# Nanobody design against a bacterial HepT-like domain-containing protein

Target sequence: MSPDRKKKTTYLALNAFFEQEKELIARNLEGLRDLLKKNHALLSGHELRAEALYIHDFYNSAENIFKTIAEETGGGIPRGDAWHKNLLLEMHSAVSGERKKILSDETFLALDEILRFRHLVRNSYGIFLDKRKTRAVSRMVLRTVKPFLSEIKNYILIFAATGK

Starting nanobody, numbered sequentially along the chain: EVQLVESGGGLVQPGGSLRLSCAASGGTISNYIMGWFRQAPGKEREFVAAIEVSDGSTAYADSVKGRFTISADNSKNTAYLQMNSLKPEDTAVYYCAKIGRPSIVDWGQGTLVTVSS

Predicted complex (target, then binder):
Amino acid sequence: MSPDRKKKTTYLALNAFFEQEKELIARNLEGLRDLLKKNHALLSGHELRAEALYIHDFYNSAENIFKTIAEETGGGIPRGDAWHKNLLLEMHSAVSGERKKILSDETFLALDEILRFRHLVRNSYGIFLDKRKTRAVSRMVLRTVKPFLSEIKNYILIFAATGK
Amino acid sequence: EVQLVESGGGLVQPGGSLRLSCAASGGTISNYIMGWFRQAPGKEREFVAAIEVSDGSTAYADSVKGRFTISADNSKNTAYLQMNSLKPEDTAVYYCAKIGRPSIVDWGQGTLVTVSS
């Protein structure tokens, strides 16, 4: 095995994985958009849980991208009970000498709110969801997806060009 | 096998514009990342801009965002760098690069850009 095995495959791995997750996100958000066509006051409990699950799965996909970036470009995946939040913070912070800041302030703040909602869904299995809060987060997801994907791709291209 | 030839450099006043071209021969650019780098006297070569030719995605160094635009024309096998609002600190030799997978880089010979009154 090459002693420098991490690097030459890193761009290819990052980009291939990113494009795969982007496709999964697109399909997931098709379902979310369909639910948003309904009046939220008329949503059944099953539909509300489905909406929450679409939000949850969006963040899971974003986090999968973050994990891959952290593993492939240095930094590593944080350890400990707060690792989800610390991973998101890593994407918003410059890694001195290794990696520039990836997420804009606006995208970071949106993803932080979406992560807090994901914790709510996981801890309650969707039983105590507020319709108004769930819809607000859904709209935030739809506003955030395009800038999020653009910021990730921008980072991948800089990494390909510079190795950082 | 691939040769990259830069052109379009020259002397320009501050605030002016130049368009650099990078013509490739001996291979296509269509499935590669094309990049521009620059090296000022006494400094290390630094990244300026990159484009994923297949989908048109671009990235820029912070120092040139909003002023420089990278593009590619597959039919002419050529990458371009449009440089607007030029400043004296943009003075450098500009190099085109074809960025391979994995990270094999073909370089051009460079074209000098001087921004001076």

All structures and binding outcomes here are computed predictions, not measurements.

## CDR3 and the target's helices

Is replacing the binder's arginine 101 with aspartate predicted to leave the target less well bound? In CDR3, Arg101 hydrogen-bonds to the target's Tyr11 and rests against it. No, predicted binding improves, and this candidate becomes the working design. Asp101 lies against Leu12 instead. That helix also carries Lys7 and Lys8, so a negative charge probably suits it better than a positive one.

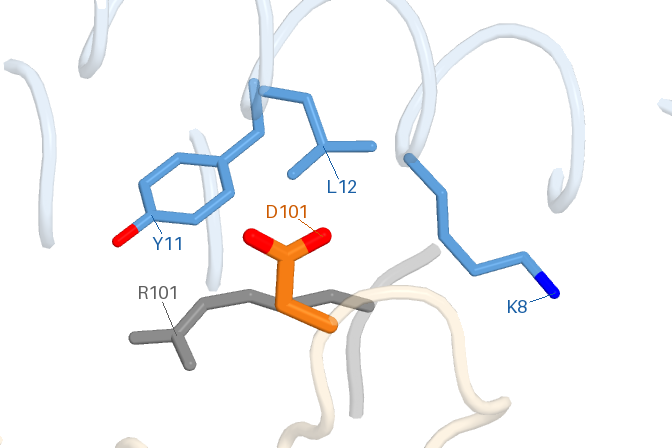
Arginine 101 (old, gray) to aspartate (new, orange), with the target's Lys8, Tyr11 and Leu12 in blue. Dashes in these pictures mark polar contacts in a single prediction; the description keeps to bonds found in a majority of the models.

Which way does modelled binding move with isoleucine 99 to leucine? Ile99, also in CDR3, sits against the target's Ala161. The prediction moves downward. Leu99 still meets Ala161, so the contacts do not explain the loss, though isoleucine's branch near the backbone may fit better.

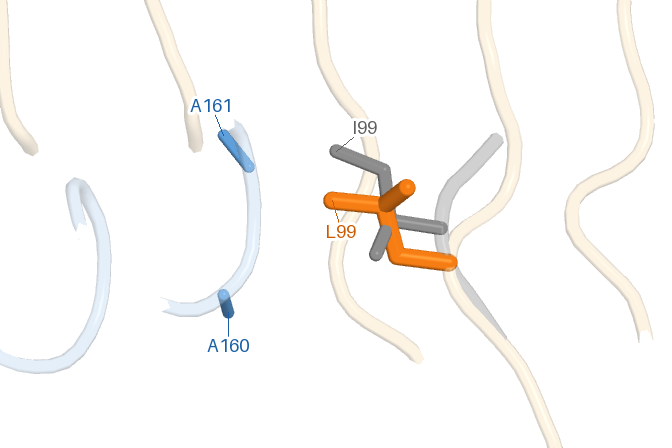
Isoleucine 99 to leucine, beside the target's Ala160 and Ala161.

## Along CDR2

Is there a gain, a loss or no change from aspartate 55 to glutamate? The binder's Asp55 lies near the target's similarly charged Glu19. Essentially no change is predicted, and the working design keeps aspartate. Glu55 remains near Glu19, and preserving the charge seems to matter more than length.

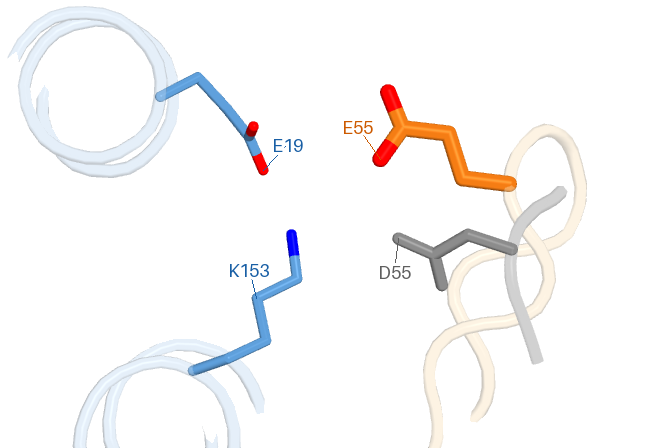
Aspartate 55 to glutamate, with the target's Glu19 and Lys153.

What is the expected outcome of alanine 59 to proline? The binder's Ala59 nestles against Asn154, Leu157 and Ile158 on a target helix. Binding is expected to be much diminished. The candidate cannot be placed reliably on the target. Proline lacks a backbone NH and restricts the chain, which may distort this close-fitting strand.

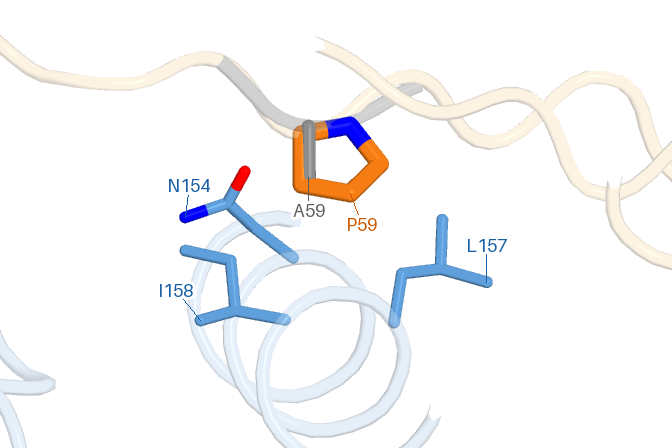
Alanine 59 to proline, laid onto the earlier pose beside the target's Asn154, Leu157 and Ile158.

## Across CDR2 and CDR3

Is the target expected to be held less tightly after threonine 58 to isoleucine, aspartate 101 to threonine and proline 102 to alanine? Thr58 grazes the target's Asn154 and Leu157, Asp101 rests on Leu12, and Pro102's backbone hydrogen-bonds to Lys8. Yes, less tightly, by prediction. No dependable pose emerges. Losing the charge at 101 may contribute, but the replacements cannot be judged separately.

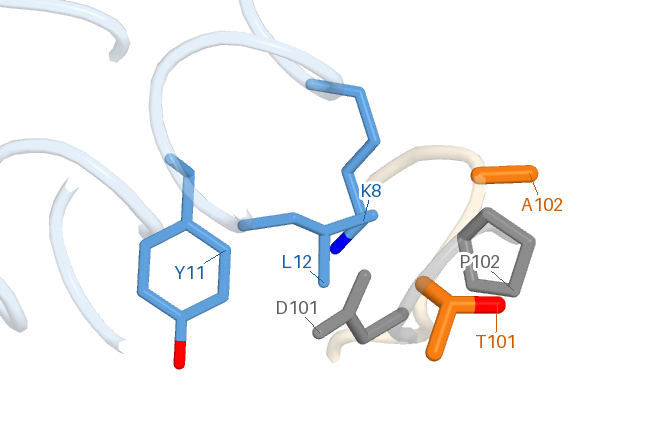
Aspartate 101 to threonine and proline 102 to alanine, with the target's Lys8, Tyr11 and Leu12.

Does isoleucine 99 to threonine weaken or strengthen the predicted grip? Ile99 supplies a nonpolar contact with the target's Ala161. The modelled grip weakens. Thr99 loses that contact and only brushes Ala160. It keeps the branch near the backbone but is probably too small and polar.

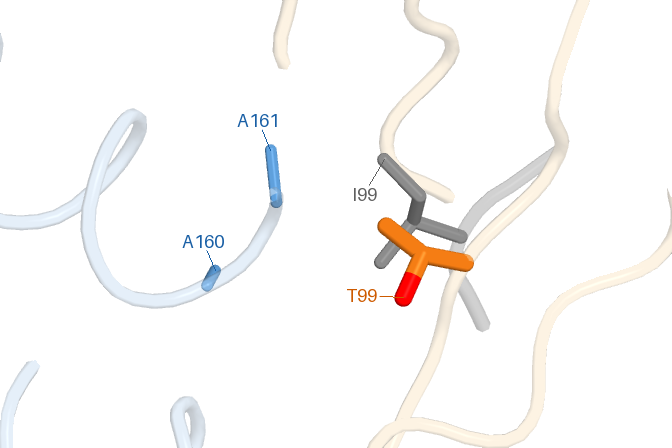
Isoleucine 99 to threonine, near the target's Ala160 and Ala161.

Is the candidate with aspartate 55 to asparagine expected to bind less well? Asp55 places its negative charge near the target's Glu19. Yes, it is predicted to bind less well. Asn55 makes no lasting contact, and the binder's Ala59 loses touch with Ile158. Since glutamate is tolerated, the charge appears useful despite Glu19, perhaps by attracting Lys153, Asp55's salt-bridge partner in the starting design.

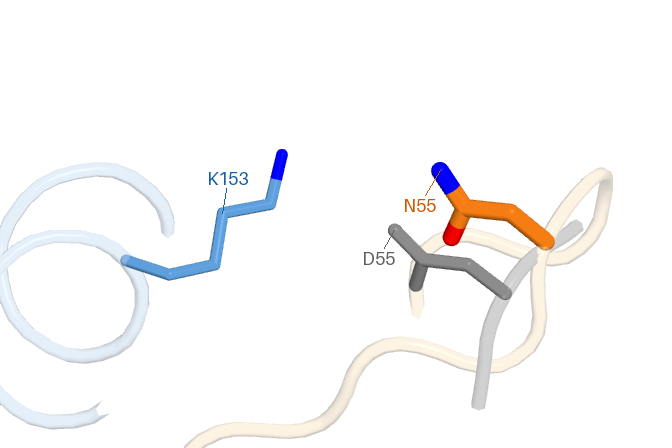
Aspartate 55 to asparagine, with the target's Lys153.

In which direction does isoleucine 99 to lysine take predicted binding? Ile99 leans on the target's Ala161. Computed binding goes down. The pose becomes uncertain, plausibly because a long, charged side chain is ill suited to this nonpolar spot.

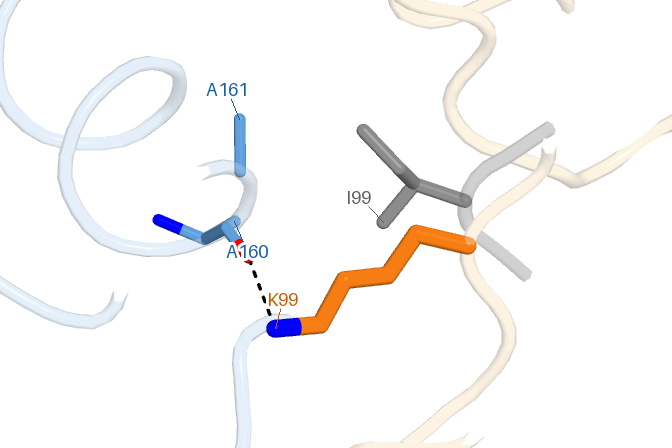
Isoleucine 99 to lysine, alongside the target's Ala160 and Ala161.

Do isoleucine 99 to leucine, aspartate 101 to glycine and isoleucine 104 to leucine bring gain, loss or no change? Ile99 meets the target's Ala161 and Asp101 meets Leu12, while Ile104 has no regular partner. A large loss is predicted, with no trustworthy pose. Leu99 is unfavorable alone, and the other replacements may compound that by removing a charge and loosening CDR3.

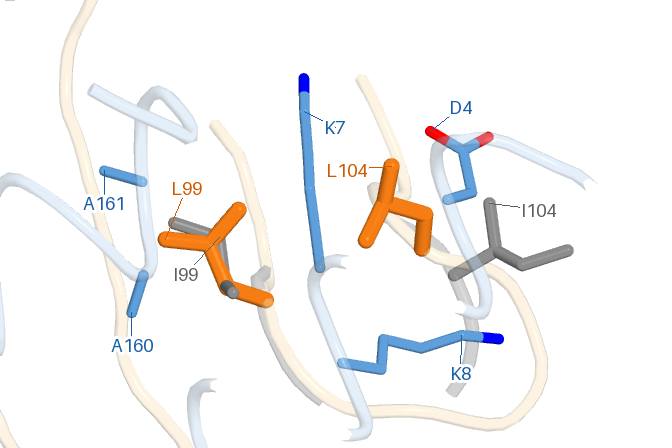
Isoleucines 99 and 104 to leucine, laid onto the earlier pose with the target's Asp4, Lys7, Lys8, Ala160 and Ala161.

What should be expected from threonine 58 to glutamine? The binder's Thr58 only skims the target's Asn154 and Leu157. Predicted binding is about the same, so threonine stays. Gln58 touches the same residues just as lightly, suggesting that this side chain contributes little.

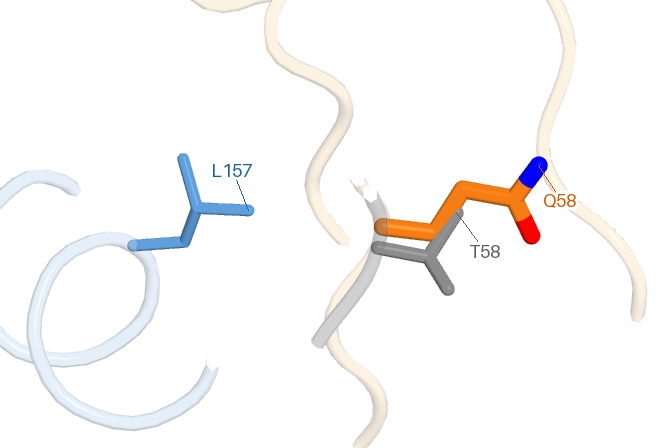
Threonine 58 to glutamine, next to the target's Leu157.

Is the target predicted to be bound less tightly after glycine 100 to histidine, aspartate 101 to arginine and valine 105 to threonine? Of these CDR3 residues, only Asp101 has a consistent contact, with the target's Leu12. Yes, the prediction is for looser binding. His100 and Thr105 find no steady partner, while the binder's Ser103 gains a contact with Asp4. Arg101 presses against the target's Lys8, making repulsion a likely cause, although no replacement is isolated here.

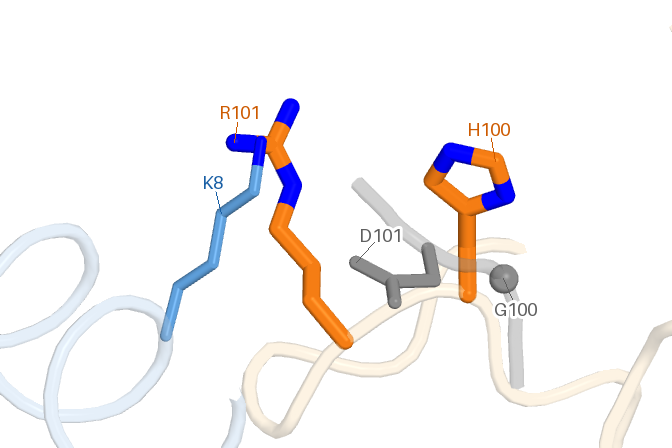
Glycine 100 to histidine and aspartate 101 to arginine near the target's Lys8, with the old binder laid onto the new pose.

Does isoleucine 104 to phenylalanine strengthen the modelled hold or weaken it? The binder's Ile104 makes no sustained contact with the target. The predicted hold weakens. Phe104 makes none either, so the contacts offer no explanation, though the bulky ring might disturb CDR3's shape.

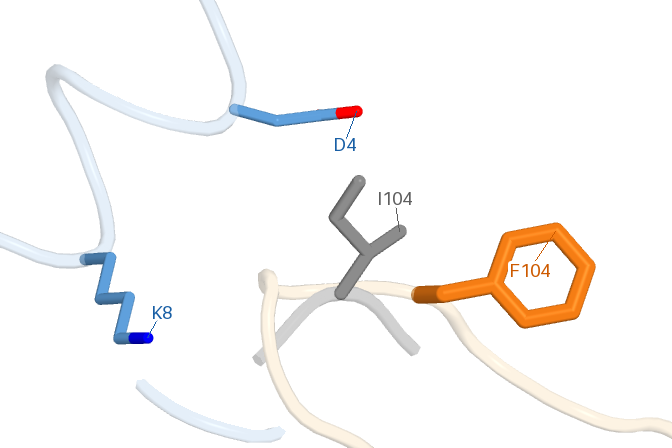
Isoleucine 104 to phenylalanine, with the target's Asp4 and Lys8.

Does glycine 100 to histidine, on its own, make computed binding worse? The binder's Gly100 has no stable target contact. No, predicted binding is better, and His100 joins the working design. The histidine only grazes the target's Tyr11, but Asp101 now lies against Lys8 in a salt bridge, and Pro102 reaches Lys7. The binder's Ile33 loses Tyr11, and Asp55 no longer sits near Glu19. Histidine probably helps indirectly by repositioning the loop.

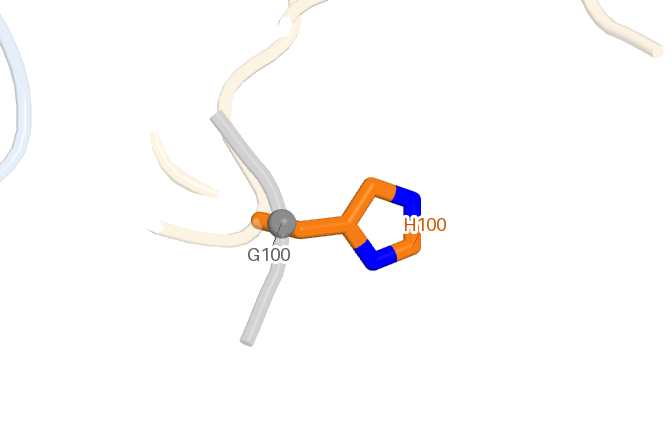
Glycine 100 to histidine, with no target residue close enough to be drawn.

Where does modelled binding go with aspartate 55 to valine, alanine 59 to proline and aspartate 101 to glutamate? Asp55 now brushes the target's Lys153, and Ala59 fits against Asn154, Leu157 and Ile158. Asp101 touches Tyr11 and forms its salt bridge with Lys8. The prediction falls steeply, and no reliable pose is found. Pro59 causes a similar drop alone and could account for this one, leaving the other replacements' effects unknown.

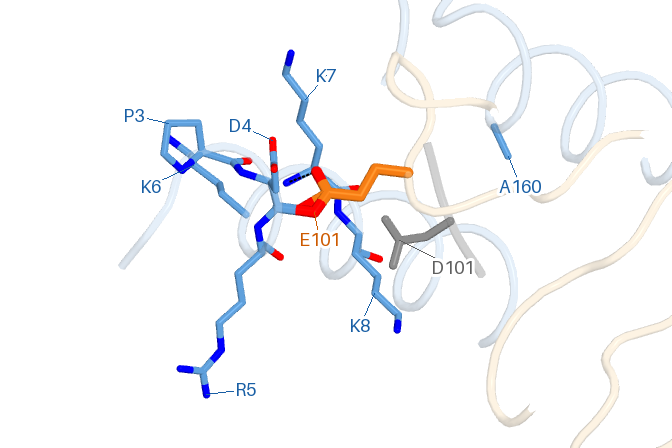
Aspartate 101 to glutamate, with the target's Pro3 through Lys8 and Ala160.

Is it gain, loss or no change for proline 102 to glycine, serine 103 to leucine and valine 105 to threonine? Pro102 lies against the target's Lys7, Tyr11, Phe159, Ala160 and Gly163. Ser103 touches Asp4, and Val105 has no steady partner. A large gain is predicted, and all three enter the working design. Gly102's backbone hydrogen-bonds to Lys7, Leu103 spreads over Asp4, Lys7 and Lys8, and Thr105 still lacks a partner. Elsewhere, Asp55 forms a salt bridge with Lys153, Ile99 adds Ala160, and Asp101 trades Tyr11 for Leu12. Glycine's flexibility may let leucine settle onto the lysines' hydrocarbon stems, but no single replacement can be credited.

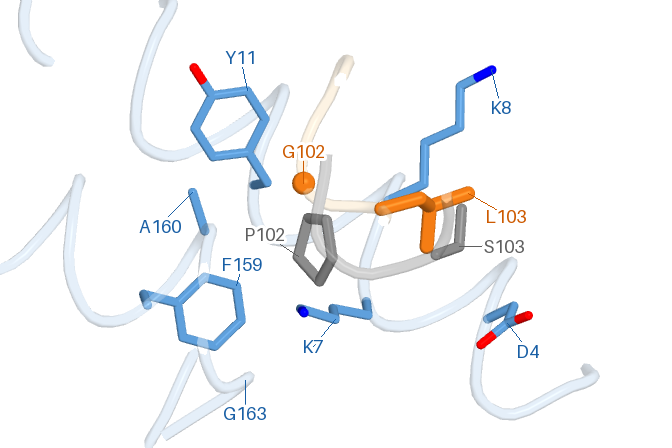
Proline 102 to glycine and serine 103 to leucine, with the target's Asp4, Lys7, Lys8, Tyr11, Phe159, Ala160 and Gly163.

## The interface as a whole

This last candidate is the best overall, with a confidently modelled interface and far better predicted binding than the start. It carries His100, Asp101, Gly102, Leu103 and Thr105.

Final sequence: EVQLVESGGGLVQPGGSLRLSCAASGGTISNYIMGWFRQAPGKEREFVAAIEVSDGSTAYADSVKGRFTISADNSKNTAYLQMNSLKPEDTAVYYCAKIHDGLITDWGQGTLVTVSS

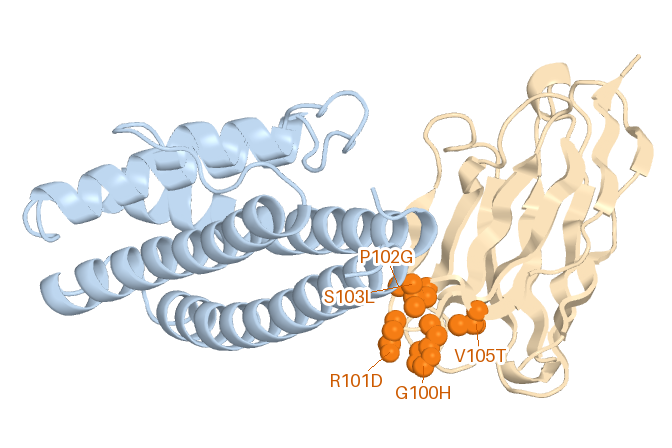
The final complex, with the target pale blue, the binder pale orange and the replaced side chains as orange spheres.

What does this target want from a binder? The predictions favor nonpolar contact along the target's Leu157 to Thr162, supplied by the binder's Ile33, Phe37, Phe47, Ala59 and Ile99. Acidic binder residues suit the surrounding lysines: Glu52 and Asp55 pair with Lys153, and Asp62 with Lys100. Against the target's Asp4 to Leu12 helix, the predictions favor aspartate at 101, supported by histidine at 100, and the combination of Gly102, Leu103 and Thr105.

Glutamine at binder position 58 and glutamate at 55 appear tolerable. The predictions argue against proline at 59, arginine at 101, neutral asparagine at 55, phenylalanine at 104, and leucine, threonine or lysine at 99.